User: What catches my eye at this site is an arginine held in one of the target's strands, a fixed positive charge among mostly uncharged neighbours. The target is a hydrolase from Lysinibacillus, and the binder is a 65-residue miniprotein. Here are both sequences.
Target: MSVNRNPAARKKCSSCHSRVSNVSESNRCKGCACDQLRDLKVNSRVNIFLKSGREFNNVRFLSLNNEDCCAYFLDGSRTLVVNCKDIEAILLPV
Starting binder: PVYRRVRISPDGGDGGPSDSDIIYLNAYIDDDGNLHLLAPDADGNPIEIRIPKEQYGDNVEFVDN

This is the structural model for those sequences.
Amino acid sequence: MSVNRNPAARKKCSSCHSRVSNVSESNRCKGCACDQLRDLKVNSRVNIFLKSGREFNNVRFLSLNNEDCCAYFLDGSRTLVVNCKDIEAILLPV
Amino acid sequence: PVYRRVRISPDGGDGGPSDSDIIYLNAYIDDDGNLHLLAPDADGNPIEIRIPKEQYGDNVEFVDN
Repeated sequence: MSVNRNPAARKKCSSCHSRVSNVSESNRCKGCACDQLRDLKVNSRVNIFLKSGREFNNVRFLSLNNEDCCAYFLDGSRTLVVNCKDIEAILLPV
Repeated sequence: PVYRRVRISPDGGDGGPSDSDIIYLNAYIDDDGNLHLLAPDADGNPIEIRIPKEQYGDNVEFVDN
């Protein structure tokens, strides 16, 4: 079921489908950092500060996967993957 | 899908950023306009990263070879 005028679908919550849909998918990655990453453009330069105390400076934002909350950054020639819910702070470009 | 090389400039970088700020990766754009990048994992194997059309713009260019 890919379209959703069907009233049996509380899923007009944009998408629904085969399995019981759930609550809104847009709330899966709730949080300040997650919300901010959704608004960033690819290759934005940021510093990120993890709740663990780890810090990554001058990394390049690639993408946020809203289904598992994995955020992808390029740190030099390597890809950094971190859960956006584990990010305590993001230093944005000015 | 056929992957081509893209040049990704820094956000707002039309002012001539240094080459070290530019990302070059293999990529394609799907029928919905999403950008699919192949980024290297720790072993050098590509991982596919999907970027919604709202999160890239003119700073992504296909490199002509």
How does the binder deal with that arginine?

Model: The arginine is the target's R45, and the binder's D21 forms a salt bridge with it. Around that pair, binder isoleucines I8, I23, I47, I49 and I51 lie on strands and cover target residues such as V42, L62, Y72 and L74. At the other end, the side chain of binder Q55 hydrogen-bonds to the target's backbone. Keep in mind that the structures and the outcomes are all computed: any change in binding I describe is predicted, and nobody has measured it.

User: Start with I23V+A39M+E54Q. In the parent sequence, strand residue I23 packs on the target's N43, R60 and L74, while A39 and E54 make only marginal contact. Is this mutant something I'd regret ordering, binding-wise?

Model: Probably; binding is predicted to get worse, so the parent sequence stays. V23 keeps only L74 of its three target contacts. M39 now packs on L62, L74 and T79, and the backbone of Q54 hydrogen-bonds to K41, yet these gains don't compensate. Valine's shorter side chain may simply reach less of the target, though three substitutions changed together and the blame can't be assigned.

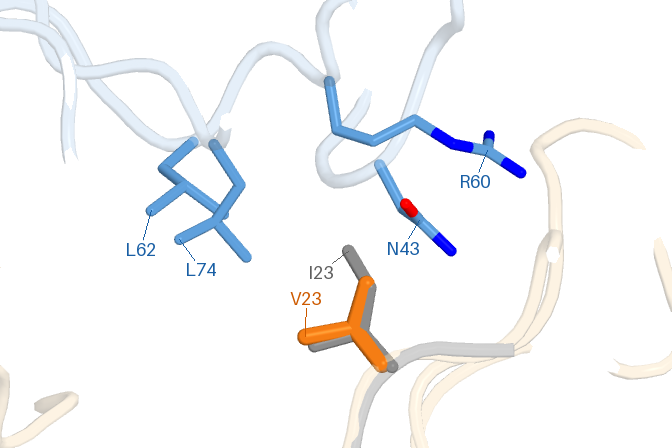
I23V in close-up, with the old side chain in gray, the new one in orange and the target's N43, R60, L62 and L74 in blue. In every panel, a dashed line is a polar contact in that particular model; the text goes by what most predictions agree on, which may be fewer bonds.

User: Next, P10H+D21N+I49T. P10 sits in a loop near the target's N43, D21 holds the salt bridge with R45 and a backbone hydrogen bond to N43, and I49 packs on L62 and Y72. Give me a verdict: tighter, looser, or same binding?

Model: About the same, according to the prediction, and the parent sequence is kept. N21 still hydrogen-bonds to R45, H10 packs on the target's S44, and T49 holds Y72 but loses L62. Asparagine has no charge, so the salt bridge is gone; the remaining polar contact may partly make up for it. The mutant can't show whether one substitution is masking another.

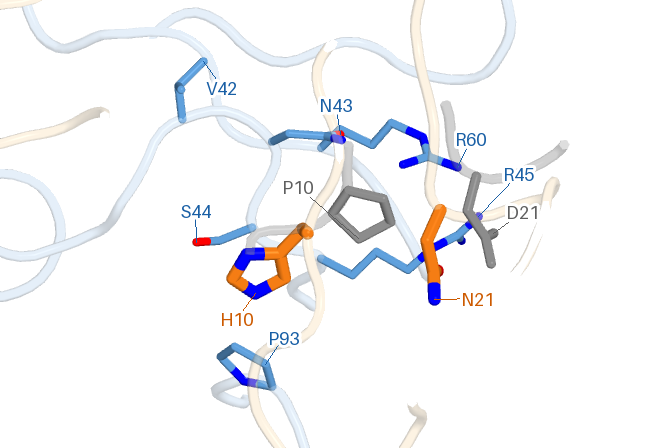
P10H and D21N beside the target's V42, N43, S44, R45, R60 and P93.

User: What about D11E alone? D11 is a loop residue that packs on the target's K41. Is the interaction with the target likely to be reinforced?

Model: No, it's likely left as is, so the parent sequence doesn't change. E11 still packs on K41. Both side chains are acidic, which suits a lysine, and the extra length seems to bring no predicted advantage.

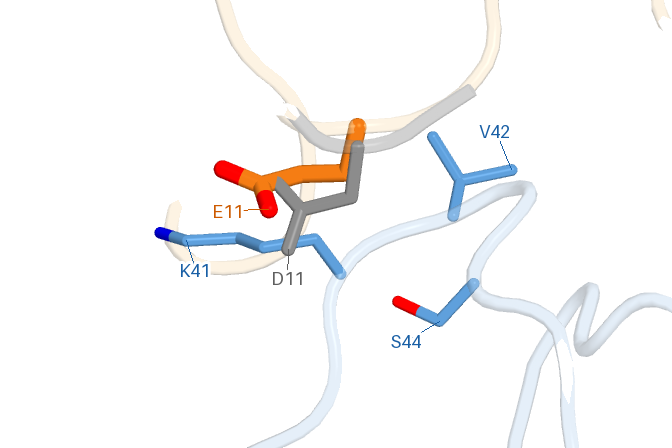
D11E near the target's K41, V42 and S44.

User: Now I23A+P52K+Q55W. I23 packs on the target's N43, R60 and L74, and P52 lies close to S63. Q55 packs on R38, its side chain hydrogen-bonds to the backbone of L37, R38 and L40, and its own backbone pairs with V42. Tell me what this mutant does to affinity for the target.

Model: It's predicted to lower it, by a large margin, and the parent sequence stands. The model finds no trustworthy placement for this binder, so there are no new contacts to interpret. Alanine is much smaller than isoleucine, and tryptophan lacks glutamine's amide; either could matter, but the mutant doesn't separate them.

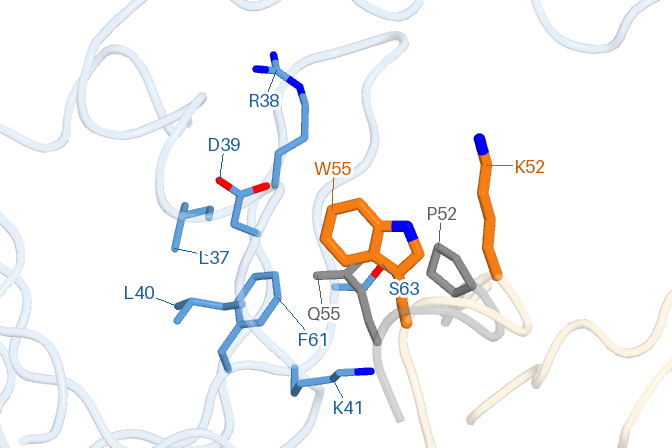
P52K and Q55W, with the target's L37, R38, D39, L40, K41, F61 and S63.

User: Then D21N+I23T+Q55D. That alters the partner of the target's R45, the isoleucine on N43, R60 and L74, and the glutamine that binds the L37 to L40 backbone. Would it hurt how this binder sticks to the target?

Model: Yes, it's predicted to hurt, and badly. The parent sequence is unchanged. Again the model offers no reliable pose, so the contacts can't explain the drop. Threonine is more polar than isoleucine, which may suit a packed position poorly, but all three sites changed at once.

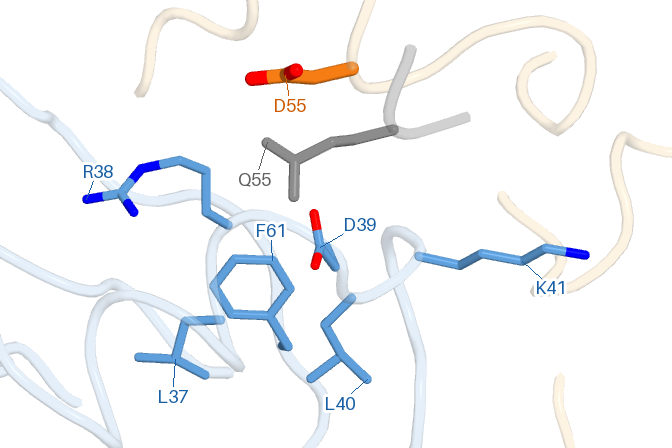
Q55D facing the target's L37, R38, D39, L40, K41 and F61.

User: Try Q55N by itself, then. The glutamine has that same set of contacts: side-chain hydrogen bonds to the backbone of the target's L37, R38 and L40, packing on R38, and backbone pairing with V42. Would the substitution be a gain or a loss for binding to the target?

Model: Neither one, by prediction; the parent sequence remains. N55 keeps its side-chain hydrogen bonds to the backbone of R38 and L40 and its backbone pairing with V42, while the bond to L37 and the packing on R38 disappear. Asparagine is one carbon shorter but has the same amide, which probably preserves enough of the interaction.

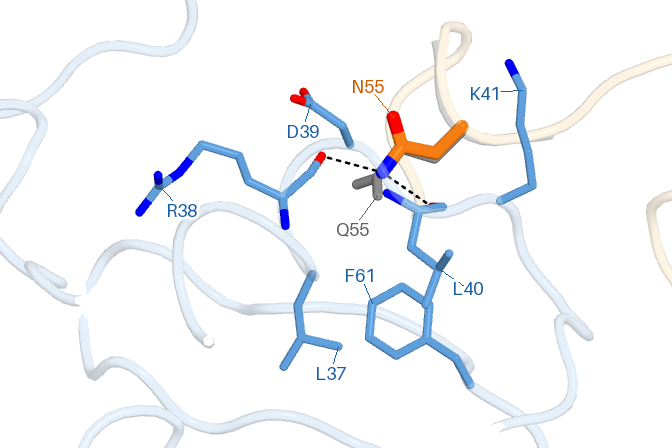
Q55N against the target's L37, R38, D39, L40, K41 and F61.

User: On to I51V, another single substitution. I51 is a strand residue packing on the target's V42 and L62. Is it something I'd regret ordering, binding-wise?

Model: No, it's predicted to improve binding, and V51 becomes part of the parent sequence. Oddly, V51 packs on V42 but no longer on L62, and some contacts with T79 are lost elsewhere. The listed contacts don't explain the gain. A slightly smaller side chain may fit this spot with less crowding, but that is only an inference.

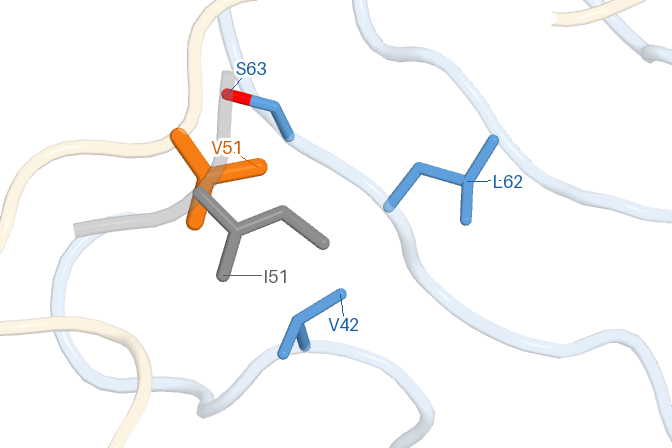
I51V with the target's V42, L62 and S63.

User: From that new parent, take P40H+I49Y+V51I. P40 makes a backbone hydrogen bond to the target's T79, I49 packs on L62, S63 and Y72, and V51 packs on V42. Verdict: tighter, looser, or same binding?

Model: Looser, the model predicts, so V51 stays in the parent sequence along with P40 and I49. H40 has no steady contact with the target. Y49 still covers L62, S63 and Y72, and I51 touches both V42 and S63, but neighbouring I47 loses its packing on Y72. The bulkier tyrosine may disturb its surroundings, though the mutant doesn't isolate that effect.

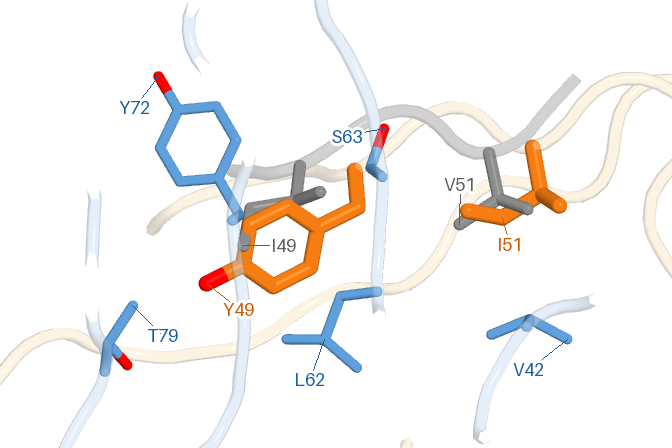
I49Y and V51I around the target's V42, L62, S63, Y72 and T79.

User: Consider I23F+V51L+E54Q. I23 packs on the target's N43, R60 and L74, V51 on V42, and E54 only grazes K41. Is the interaction with the target likely to be reinforced?

Model: No, it's likely undermined, and the parent sequence holds. F23 packs on N43, L62 and L74 but gives up R60. L51 reaches V42, L62 and S63, and Q54 still only grazes K41. More contacts at position 51 don't bring better predicted binding here; perhaps the larger side chains crowd the interface.

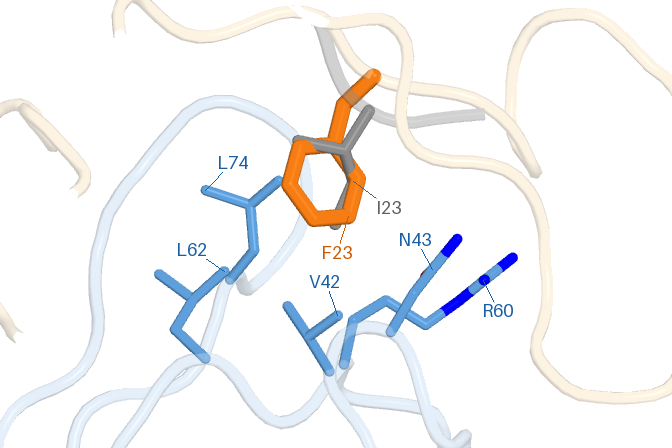
I23F among the target's V42, N43, R60, L62 and L74.

User: And I8L+P10D+V51A? I8 packs on the target's V42 and N43 and makes a backbone hydrogen bond to N43, P10 sits close to N43, and V51 packs on V42. What does that do to affinity for the target?

Model: It's predicted to lower it sharply, so none of the three is adopted. L8 keeps its backbone hydrogen bond and its packing on N43 but loses V42. D10 stays near N43, and A51 has only faint contact with the target. Alanine's small side chain probably leaves V42 less well covered, but I8L and P10D could share the blame.

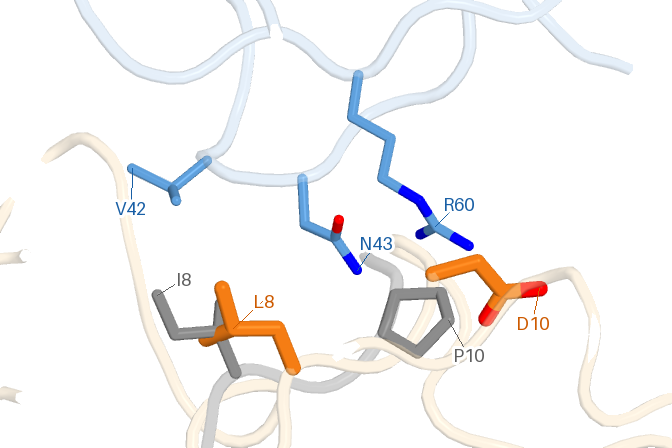
I8L and P10D by the target's V42, N43 and R60.

User: How about I23S+E54Y+Q55Y? The parent has I23 packed on the target's N43, R60 and L74, E54 near K41, and Q55 bonded through its side chain to the backbone of L37, R38 and L40. Would this hurt how the binder sticks to the target?

Model: Yes, it's predicted to hurt a great deal, and the parent sequence is retained. S23 swaps its packing for a hydrogen bond to N43. Y54 gains a backbone hydrogen bond to K41. Y55 packs on R38 and F61 and keeps the backbone pairing with V42, but its side-chain bonds to the target's backbone are gone. Losing nonpolar packing at 23 and the amide at 55 are both plausible causes, and they can't be told apart.

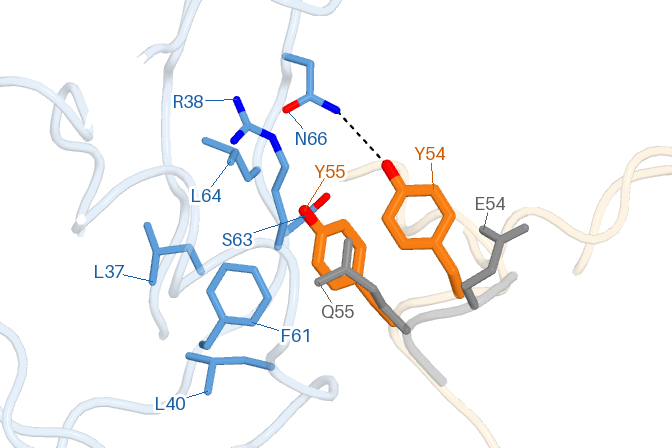
E54Y and Q55Y with the target's L37, R38, L40, F61, S63, L64 and N66.

User: Next is S9T+P17V+A39V. S9 makes a backbone hydrogen bond to the target's N43, P17 has no steady contact, and A39 lies near L62 and T79. Would this mutant be a gain or a loss for binding to the target?

Model: A gain, on the prediction, and all three substitutions join V51 in the parent sequence. The direct contacts hardly move: T9 keeps its backbone hydrogen bond, V17 still touches nothing steadily, and V39 remains close to L62 and T79 without firm packing. The contacts therefore don't explain the improvement. Threonine and valine often favour strands, so a steadier binder is possible, but no single substitution can be credited.

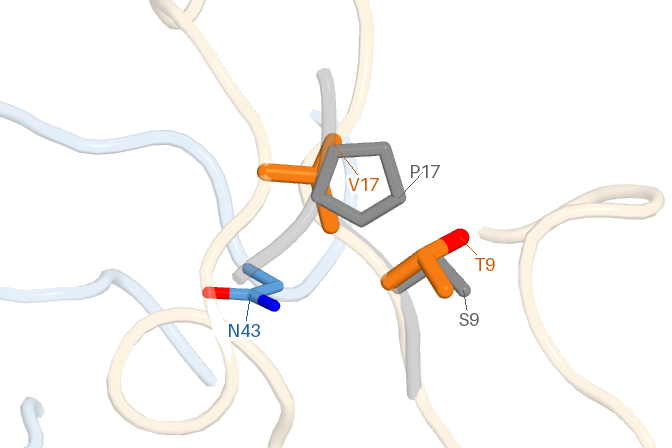
S9T and P17V, with the target's N43.

User: With those included, look at L25D+D43N+E54K. L25 and D43 have no steady contact with the target, and E54 only brushes K41. Is this one I'd regret ordering, binding-wise?

Model: Not really; predicted binding is about unchanged, and the parent sequence carries on as it was. The three new residues gain no firm contacts. Nearby, S20 and I22 pick up N43 while I8, D21 and I23 lose contacts with it, so the interface shifts a little. K54 puts a positive charge near the target's K41, which sounds unfavourable, but a weak contact may matter little.

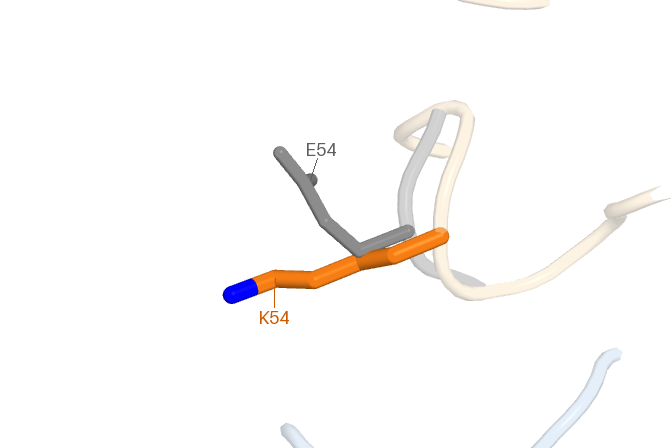
E54K, with no target residue close enough to be drawn.

User: Give me a verdict on D11E+S20A+E54L. D11 packs on the target's K41, S20 makes a backbone hydrogen bond to R60, and E54 sits near K41. Tighter, looser, or same binding?

Model: Roughly the same, as predicted, so the parent sequence keeps D11, S20 and E54. E11 still packs on K41, and L54 gains a backbone hydrogen bond to that lysine, while A20 loses steady contact. One backbone bond gained and one lost might balance out, though the mutant can't prove it.

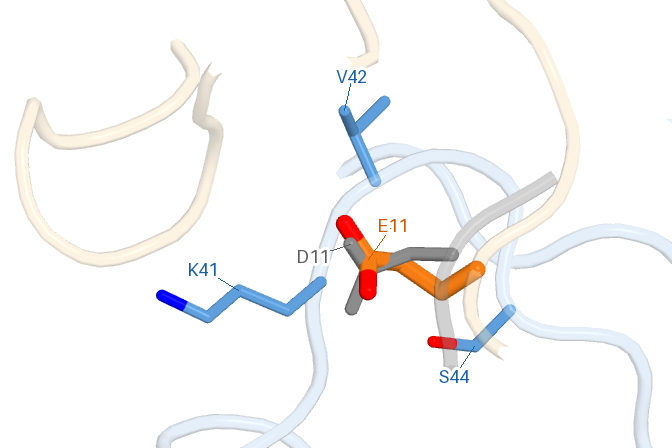
D11E beside the target's K41, V42 and S44.

User: Now I49A alone. I49 packs on the target's L62, S63 and Y72 from its strand. Is the interaction likely to be reinforced?

Model: No, it's likely undermined, and I49 remains in the parent sequence. A49 has only a faint contact with S63. With a single substitution the inference is cleaner: alanine is too small to replace isoleucine's nonpolar cover over L62 and Y72.

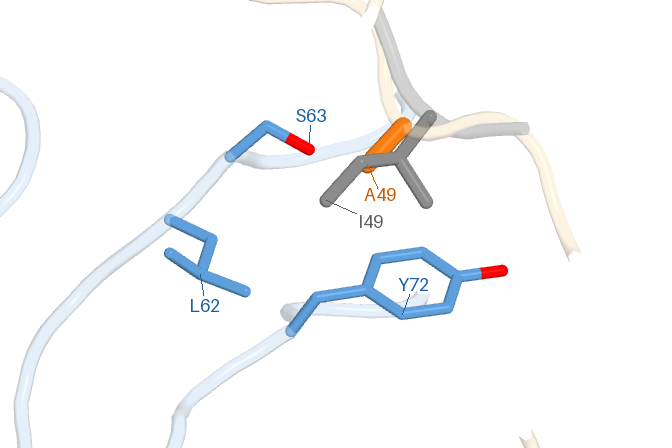
I49A near the target's L62, S63 and Y72.

User: And H36I? H36 is on a strand but has no steady contact with the target. Tell me what the substitution does to affinity.

Model: It's predicted to leave it about unchanged, so H36 stays in the parent sequence. I36 doesn't reach the target either, which fits the flat result.

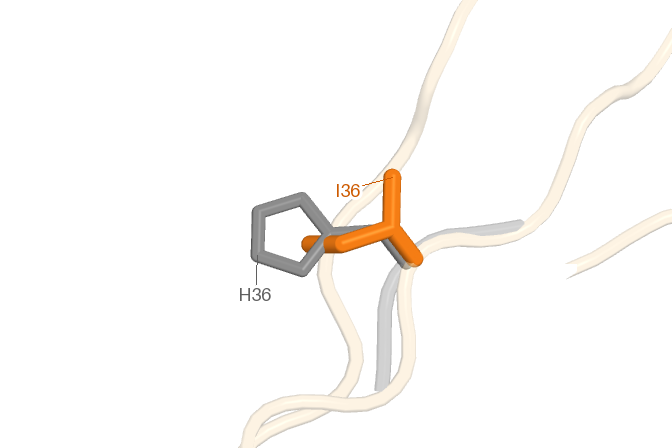
H36I, with no target residue near enough to be drawn.

User: So which sequence comes out on top?

Model: The parent sequence carrying S9T+P17V+A39V+I51V, which is predicted to bind far better than the starting binder.
Best design: PVYRRVRITPDGGDGGVSDSDIIYLNAYIDDDGNLHLLVPDADGNPIEIRVPKEQYGDNVEFVDN

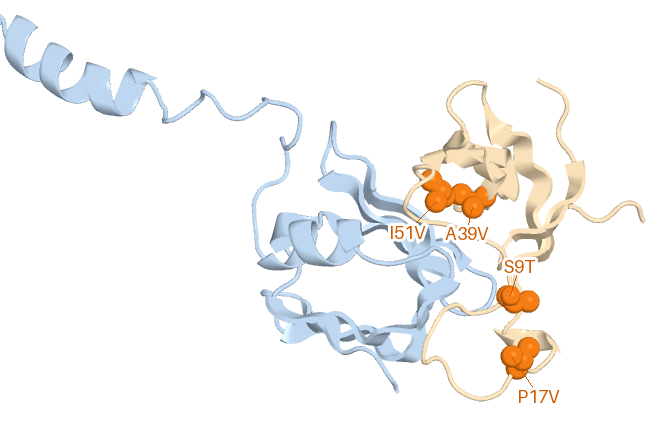
The whole complex, target in pale blue and binder in pale orange, with the substituted side chains as orange spheres.

User: What does this target want from a binder, then?

Model: The predictions favor a nonpolar strand face with polar contacts at its edges. Keep isoleucine at 23, over the target's N43, R60 and L74: every mutant that changes it is predicted to be worse, most severely with alanine, serine or threonine, though never tested alone. Keep a sizeable nonpolar residue at 49 for L62 and Y72. Alanine alone weakens predicted binding there, although threonine appears in a mutant that holds level. At 51, against V42, valine is favored over isoleucine; leucine and alanine appear only in losing mutants.

At 55, a side-chain amide suits the exposed backbone of L37 to L40. Asparagine is tolerated, while aspartate, tryptophan and tyrosine all occur in mutants with large predicted losses. Aspartate at 21 answers R45, but asparagine occurs in both a level mutant and a failing one, so the need for charge is unsettled. At 11, either acid suits K41.

Threonine at 9 and valine at 17 and 39 are favored only as a set. Positions 25, 36 and 43 look permissive in the few changes tried, and 54 accepts lysine or leucine. What to avoid is shrinking or adding polarity at 23, trimming 49 to alanine, and replacing the amide at 55 with an acid or a bulky ring.